Tuning a minibinder against EthD

The starting design is a 71-residue helical minibinder, modelled against the bacterial ethyl tert-butyl ether degradation protein EthD.

Target sequence: MIVRQALFEGTIRPGREQAFRGYVEEKLVPLWRAFPGVREVRVLHAVDRDEGAPAFAMILSTTYDDREALARALASPVRYESRELTKGLLEMFEGHIHHHVFDLDARSTA

Starting binder sequence: GERRYTKAELDAINDAKFAEAKKKMAGMDSGAKEEFAVEFIVGISMEYGDDFVSQSHFDYMLDRALDYLIQ

Structure prediction before any mutation:
Amino acid sequence: MIVRQALFEGTIRPGREQAFRGYVEEKLVPLWRAFPGVREVRVLHAVDRDEGAPAFAMILSTTYDDREALARALASPVRYESRELTKGLLEMFEGHIHHHVFDLDARSTA
Amino acid sequence: GERRYTKAELDAINDAKFAEAKKKMAGMDSGAKEEFAVEFIVGISMEYGDDFVSQSHFDYMLDRALDYLIQ
């Protein structure tokens, strides 16, 4: 299986933490769950990190059967809509979004 | 594997393919255009996926493809 992660490296602007989470929950999660072929959507909000580690305010993790399923999801209109709405989220955020793709080892899943 | 193209070469190849795809989509209704555009972009992703220099390059190309084909 294939996992794509959007890593929001940086910090939520002071005083915007509740607005940031509300925007994600109300505007973005419904779109991400509608991606064609997506098997799982996980939104991870930071609670702590090691001293000196890079800050990741949020990680979006999406799971697909294979690379073709991922390509189909990324080509979909709903994915492009989610990218446009993400611009509103970035007004509350100081940092960068990185995208990483992983092969999910089935032997490691519980 | 080694990339077959520079970033500029791949961008030029994909731009030519977008122009060709837009011509083929002329006269299609909105549902047919969406289905064609998705399958076309999937095809580029499977053929050239390992030739993109980064995930950011790949994502930029996907965004351009949608803007070009659907407007």
């Amino acid at each position: 299986m294939i996992v794509r992660q959007a890593l929001f490296e940086g910090t939520i602007r002071p005083g915007r933490e509740q607005a940031f989470r509300g925007y994600v929950e109300e505007k973005l999660v419904p779109l991400w769950r509608a991606f064609p072929g997506v098997r799982e959507v996980r939104v991870l909000h930071a609670v702590d990190r090691d001293e000196g580690a890079p800050a990741f305010a949020m990680i979006l993790s999406t799971t697909y059967d294979d690379r073709e399923a991922l390509a189909r999801a990324l080509a979909s209109p709903v994915r492009y809509e989610s990218r446009e709405l993400t611009k509103g989220l970035l007004e509350m955020f100081e940092g960068h979004i990185h995208h990483h793709v992983f092969d999910l080892d089935a032997r490691s899943t519980a | 594997g080694e990339r077959r193209y520079t970033k500029a070469e791949l961008d030029a190849i994909n731009d030519a393919k977008f122009a060709e795809a837009k011509k083929k989509m002329a006269g299609m209704d909105s549902g047919a255009k969406e289905e064609f555009a998705v399958e076309f972009i999937v095809g580029i992703s499977m053929e050239y996926g390992d030739d993109f220099v980064s995930q950011s390059h790949f994502d930029y190309m996907l965004d351009r493809a949608l803007d070009y084909l659907i407007q």

The binder meets EthD with its second and third helices. Helix 2 lies along a helical stretch of the target, touching Glu68, Arg72, Ala75 and Pro77. Helix 3 covers the target's Leu74 and Tyr80 and reaches its strand residues Arg4 and His99. Acidic side chains on both binder helices form salt bridges with target arginines.

All structures and outcomes here are computed rather than measured, with each edit's effect inferred from a prediction of the interface. Each design is compared with the reference, the best design so far, which at first is the starting sequence.

1. What does A37F, a phenyl ring added to a small side chain in helix 2, do? Result: Predicted binding is much stronger. The binder's Ala37 makes no lasting contact, whereas Phe37 rests against the target's Tyr80. The binder's Val38 also gains contact with target Arg72, and its Val42 with target Glu68 and Ala71, although a backbone hydrogen bond between binder Leu62 and target Tyr80 is lost. The ring probably fills empty space and helps the helix settle. A37F is carried forward.

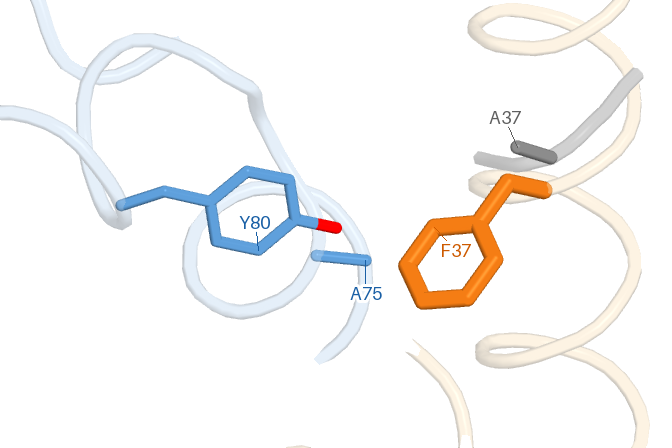
A37F beside target Ala75 and Tyr80, with the old side chain in gray, the new one in orange and target residues in blue. These views use one predicted model apiece and draw its polar contacts as dashes; the description keeps to bonds found in a majority of the models.

2. How does F58Y, which adds a hydroxyl to a ring in helix 3, fare? Result: Computed binding goes up. The binder's Phe58 sits against the target's Leu74, while Tyr58 only grazes that residue and Ala71. Next door, binder Asp59 gains a hydrogen bond to target His99. A small shift of the helix may be responsible, since the ring's own contacts don't explain the gain. The reference now carries A37F and F58Y.

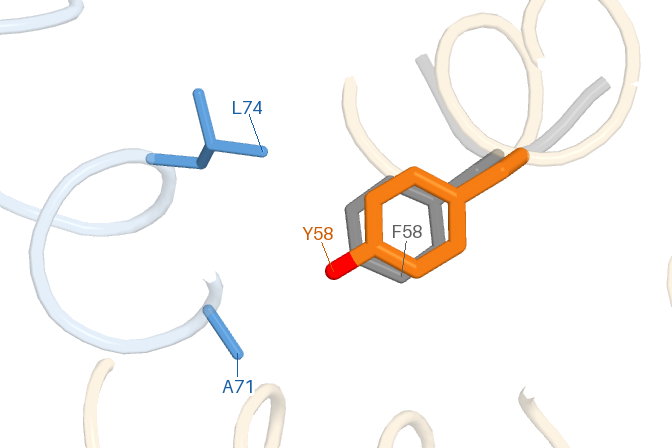
F58Y with the target's Ala71 and Leu74.

3. What happens with F37V, a compact hydrophobic side chain in place of the ring? Result: The edit is predicted to weaken binding greatly. In this reference, binder Phe37 touches the target's Ala75. Val37 finds no consistent partner, and the neighbouring Val38 loses its contact with target Arg72. Like alanine, valine seems too short to span the gap. Phe37 stays.

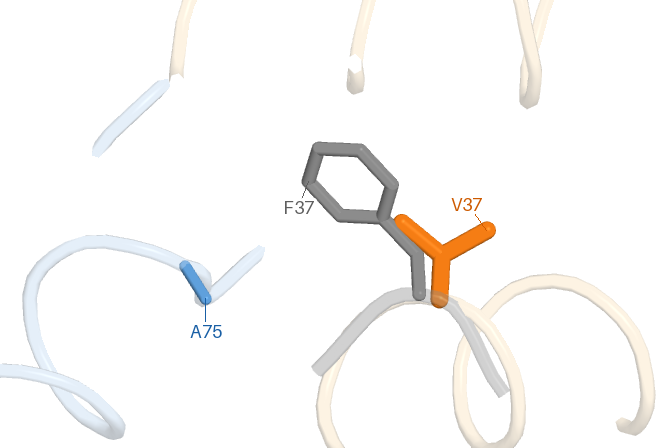
F37V next to the target's Ala75.

4. Q55D puts a negative charge on helix 3, opposite the target's strands. What follows? Result: This design is a far poorer predicted binder. The binder's Gln55 lies against target His99 and Val101, but with Asp55 the binder cannot be placed reliably, so its new contacts are unknown. Although target Arg4 is nearby, aspartate may be too short to cover this patch, or its charge may sit badly near the binder's own Asp59. The edit is dropped.

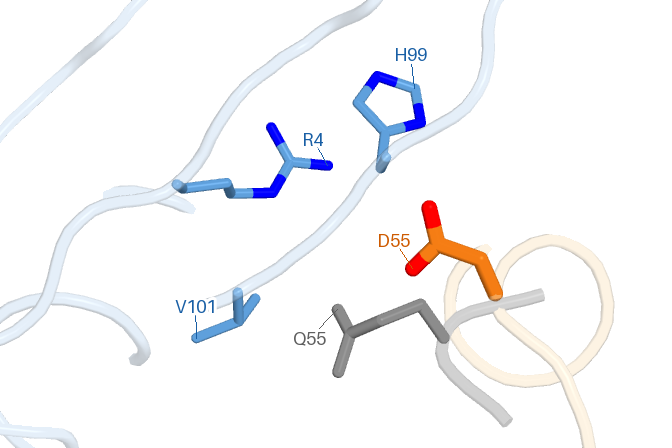
Q55D with target residues Arg4, His99 and Val101.

5. What is the effect of M46Y, further along helix 2? Result: Computed binding goes down sharply. The binder's Met46 leans on the target's Glu68, and the tyrosine variant has no trustworthy arrangement to compare it with. Methionine is slender and flexible, so a plausible reading is that a rigid ring cannot follow the same surface. The reference keeps Met46.

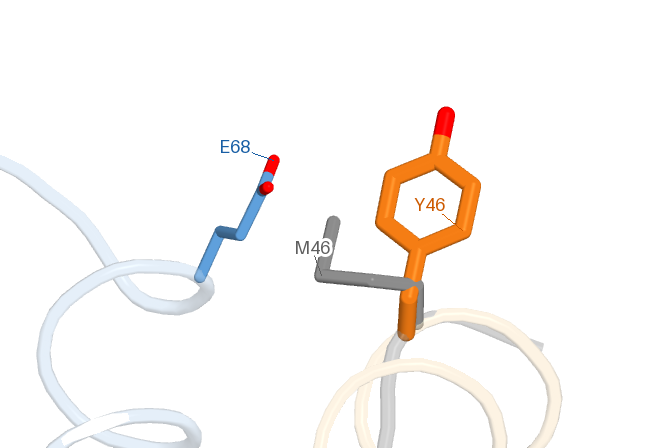
M46Y near target Glu68, with the variant laid onto the reference's pose.

6. How does the design respond to D63G, which removes a side chain from helix 3? Result: Predicted binding is much weaker. The binder's Asp63 forms a salt bridge with the target's Arg83, and with Gly63 the binder's position becomes uncertain. Glycine cannot pair with arginine and also tends to destabilize helices. Either effect could matter, and this edit cannot separate them. Asp63 is retained.

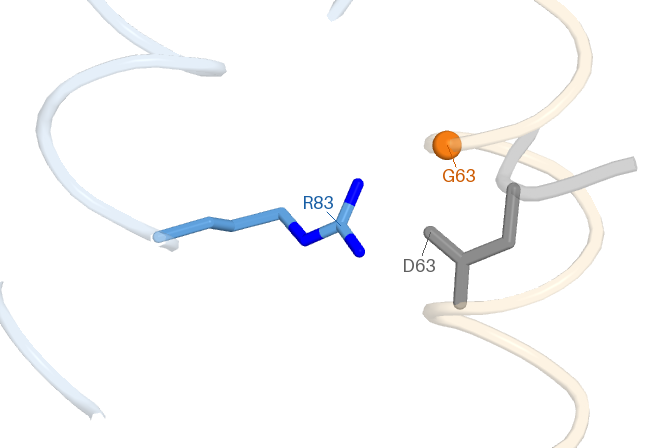
D63G opposite the target's Arg83.

7. What about E34L, which trades a charge for a hydrophobic side chain early in helix 2? Result: It is predicted to diminish binding severely. The binder's Glu34 rests on the target's Pro77, while the leucine variant yields no dependable model of the complex. Leucine would seem a reasonable partner for proline, so the old contact doesn't explain the loss. The reference is unchanged.

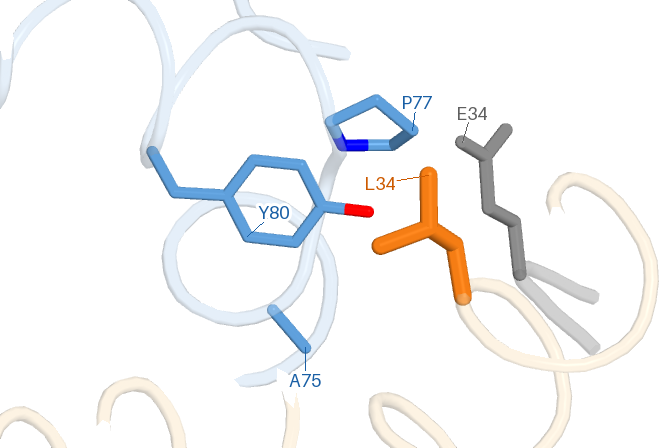
E34L superimposed on the reference's pose, with target Ala75, Pro77 and Tyr80.

8. L66I swaps a helix 3 leucine for its isomer. How does that turn out? Result: Computed binding drops steeply. The binder's Leu66 lies against the target's Tyr80, and with Ile66 no clear binding mode emerges. Isoleucine branches right beside the backbone, which may keep it from presenting enough surface to the target's ring. The edit is set aside.

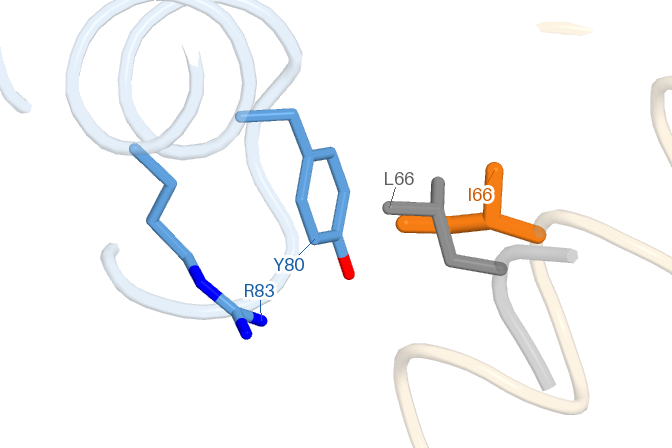
L66I alongside target Tyr80 and Arg83.

9. What does L66Y, an aromatic ring at the same position, bring? Result: The edit is predicted to strengthen binding. Like the leucine it replaces, binder Tyr66 contacts the target's Tyr80, and the backbone hydrogen bond between binder Leu62 and target Tyr80 returns. A broad, flat side chain probably suits this aromatic partner better. L66Y joins A37F and F58Y in the reference.

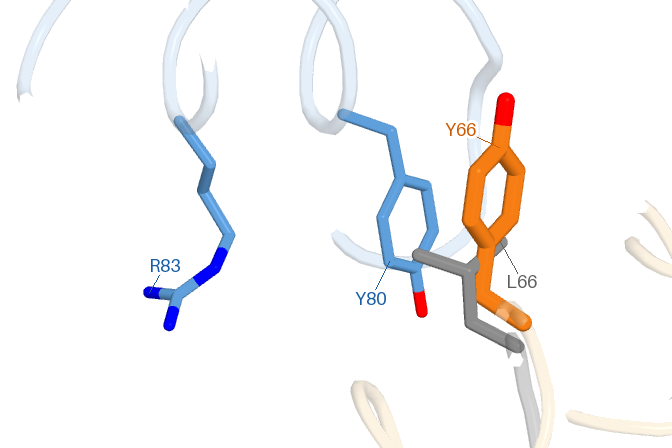
L66Y with the target's Tyr80 and Arg83.

10. Does removing that hydroxyl with Y66F make a difference? Result: Predicted binding is about the same. The binder's Phe66 meets the target's Tyr80 just as Tyr66 does, which suggests that the ring supplies the benefit and the hydroxyl adds little. The reference keeps Tyr66.

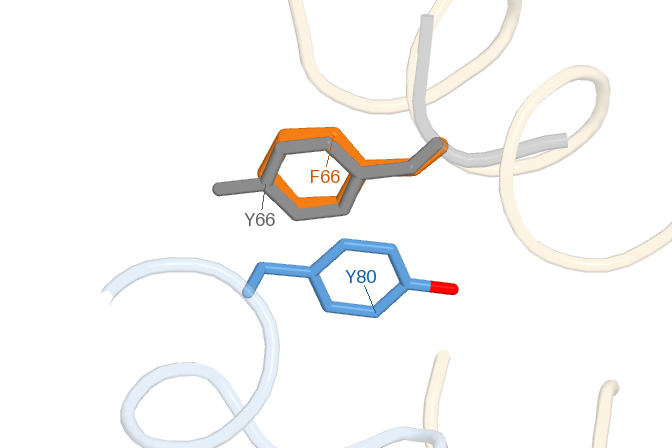
Y66F beside target Tyr80.

11. How does M46F, a ring without a hydroxyl in helix 2, compare? Result: The design is a poorer predicted binder. Here the binder's Met46 touches both Arg67 and Glu68 of the target, whereas Phe46 holds no steady contact. Together with M46Y, this suggests that a flexible chain fits along these long, charged side chains better than a ring does. Met46 stays.

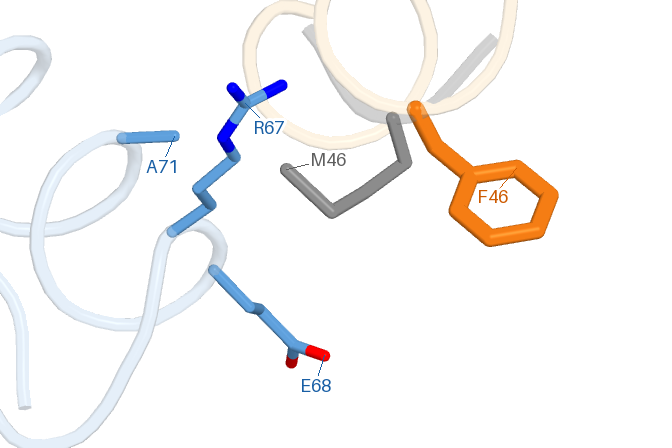
M46F with target residues Arg67, Glu68 and Ala71.

12. What happens when E39L takes an acidic side chain off helix 2? Result: Computed binding hardly moves. The binder's Glu39 makes a salt bridge with the target's Arg72, which Leu39 merely brushes. That charge pair apparently contributes little overall, as is common when water competes for both partners. The edit is not carried forward.

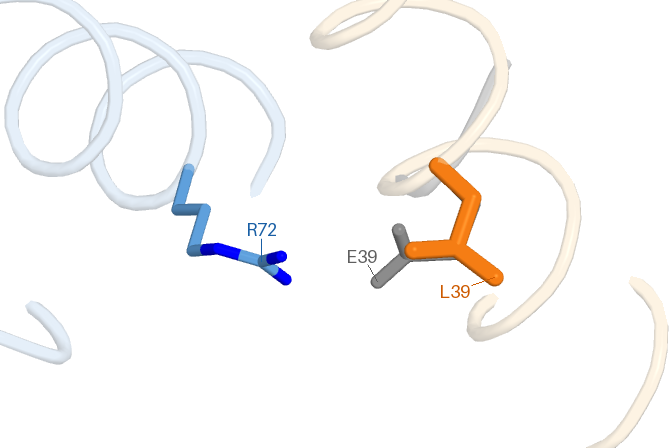
E39L facing the target's Arg72.

13. What comes of Q55Y, which offers the target's strands an aromatic side chain? Result: Predicted binding is essentially unchanged. Like Gln55, the binder's Tyr55 hydrogen bonds to target Arg4 and covers His99 and Val101. Meanwhile, binder Asp59 gives up its salt bridge to target Arg4 and its hydrogen bond to His99, pairing instead with target Arg79 and Arg83. These gains and losses may roughly cancel. The reference retains Gln55.

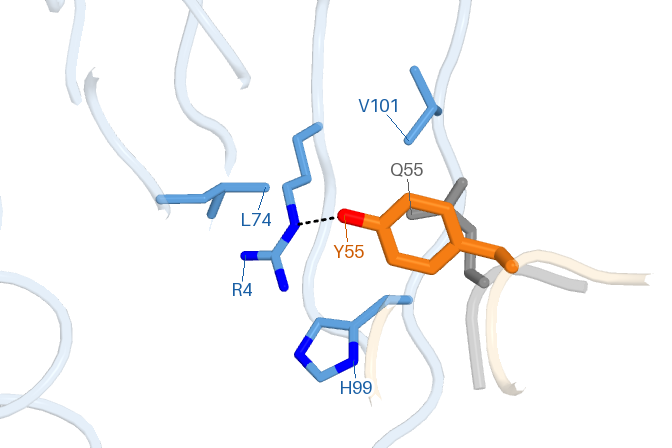
Q55Y among target Arg4, Leu74, His99 and Val101.

14. How does a larger ring in helix 2, F37W, perform? Result: Computed binding goes down. The binder's Phe37 nestles against target Ala75 and Tyr80. Trp37 keeps the Tyr80 contact and hydrogen bonds to the backbone of Ala75, and binder Asp59 gains a salt bridge with target Arg79. However, binder Val38 loses touch with target Arg72 and Ala75. The bulkier ring may prop its neighbour off the surface, costing more than the new polar contacts return. Phe37 remains.

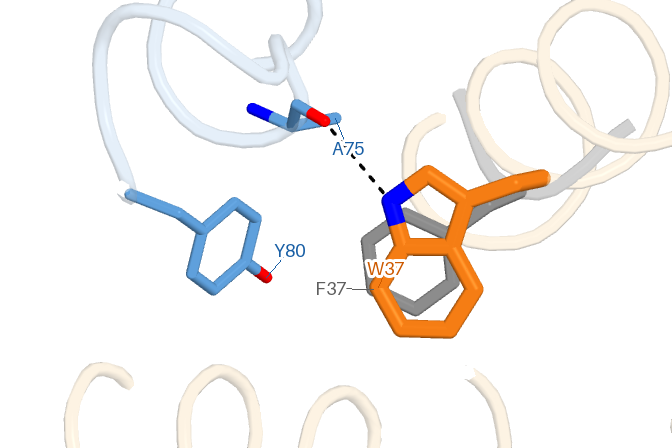
F37W with the target's Ala75 and Tyr80.

15. Q55M replaces a helix 3 amide with a nonpolar chain of similar length. What is the outcome? Result: Predicted binding holds level. The binder's Met55 lacks glutamine's hydrogen bond to target Arg4 but still lies across His99 and Val101. Glutamine, tyrosine and methionine are all uncharged and all reach this patch, which probably matters more than the hydrogen bond and would also fit the loss with aspartate. Gln55 is kept.

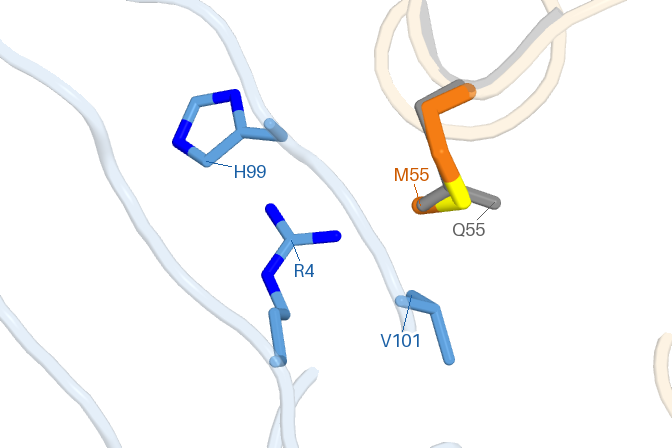
Q55M near target Arg4, His99 and Val101.

16. Does moving a side-chain branch in helix 2 with I41L matter? Result: Computed binding stays about where it was. Either binder residue contacts the target's Ala75. Elsewhere, binder Phe37, Val38 and Met46 lose contact with target Ala75, Arg72 and Arg67 respectively, while binder Asp59 gains a salt bridge to target Arg79. The interface appears able to absorb this rearrangement. The reference keeps Ile41.

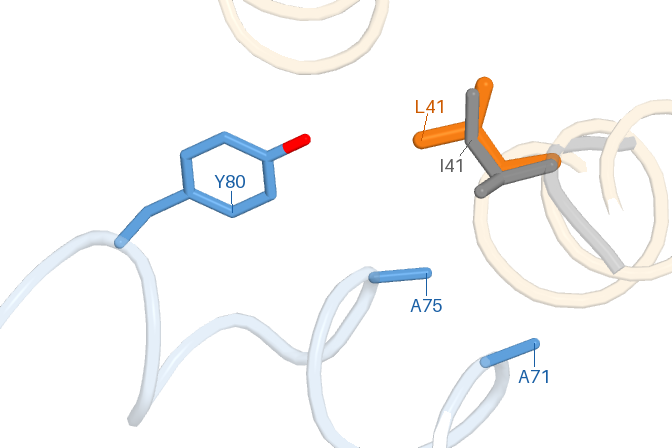
I41L with target residues Ala71, Ala75 and Tyr80.

17. What does Y66S do, keeping a hydroxyl in helix 3 but removing the ring? Result: Predicted binding is far weaker. The binder's Tyr66 sits against the target's Tyr80, whereas the serine variant cannot be positioned with any certainty. Serine is probably too small and polar to replace that contact, in line with the ring being the useful part of tyrosine. The edit is discarded.

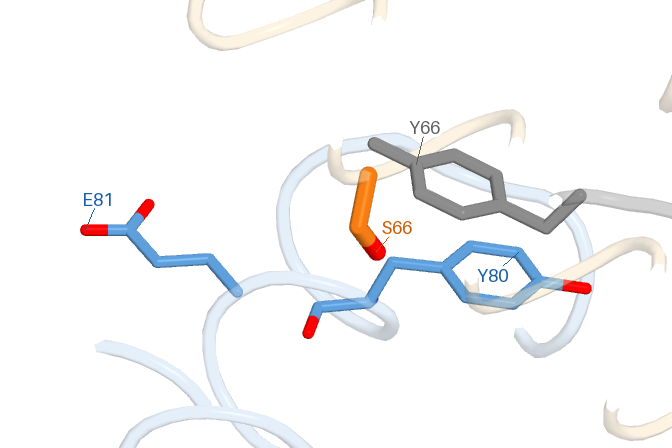
Y66S overlaid on the reference's pose, with target Tyr80 and Glu81.

18. What is the effect of adding a charge to helix 2 with V38E? Result: The design is about as good a predicted binder as the reference. The binder's Val38 touches target Arg72 and Ala75. Glu38 still lies along Arg72 and adds a salt bridge to it, but no longer contacts Ala75. The charge pair may simply offset the lost packing. Val38 stays.

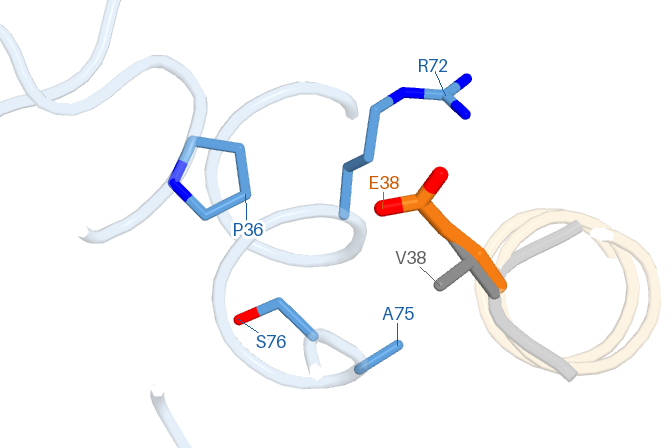
V38E with the target's Pro36, Arg72, Ala75 and Ser76.

The best of the series is design 9, which combines A37F, F58Y and L66Y. Its predicted binding is much stronger than the starting design's, and its interface is modelled with confidence.

Final binder sequence: GERRYTKAELDAINDAKFAEAKKKMAGMDSGAKEEFFVEFIVGISMEYGDDFVSQSHYDYMLDRAYDYLIQ

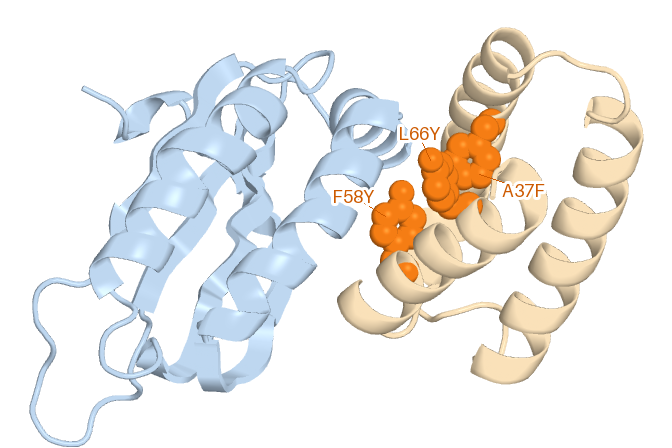
The whole final complex, with the target in pale blue, the binder in pale orange and side chains that differ from the start as orange spheres.

So what does EthD want from a binder? The predictions favor aromatic side chains around the target's Tyr80, supplied by both binder helices. At binder position 37, phenylalanine does best, with alanine and valine apparently too small and tryptophan too bulky. At position 66, tyrosine and phenylalanine serve about equally, ahead of leucine and far ahead of isoleucine or serine. Tyrosine is also preferred to phenylalanine at position 58, for less clear reasons.

Around these rings, the predictions favor a flexible methionine at binder position 46, against target Arg67 and Glu68, and an uncharged side chain at position 55 long enough to cover target His99 and Val101. They also favor keeping binder Glu34 by target Pro77 and binder Asp63 paired with target Arg83. The substitutions to avoid at these sites are phenylalanine or tyrosine at 46, aspartate at 55, leucine at 34 and glycine at 63. Binder positions 38, 39 and 41 each tolerate the one alternative tried, and neither adding nor removing a salt bridge to target Arg72 does much to predicted binding.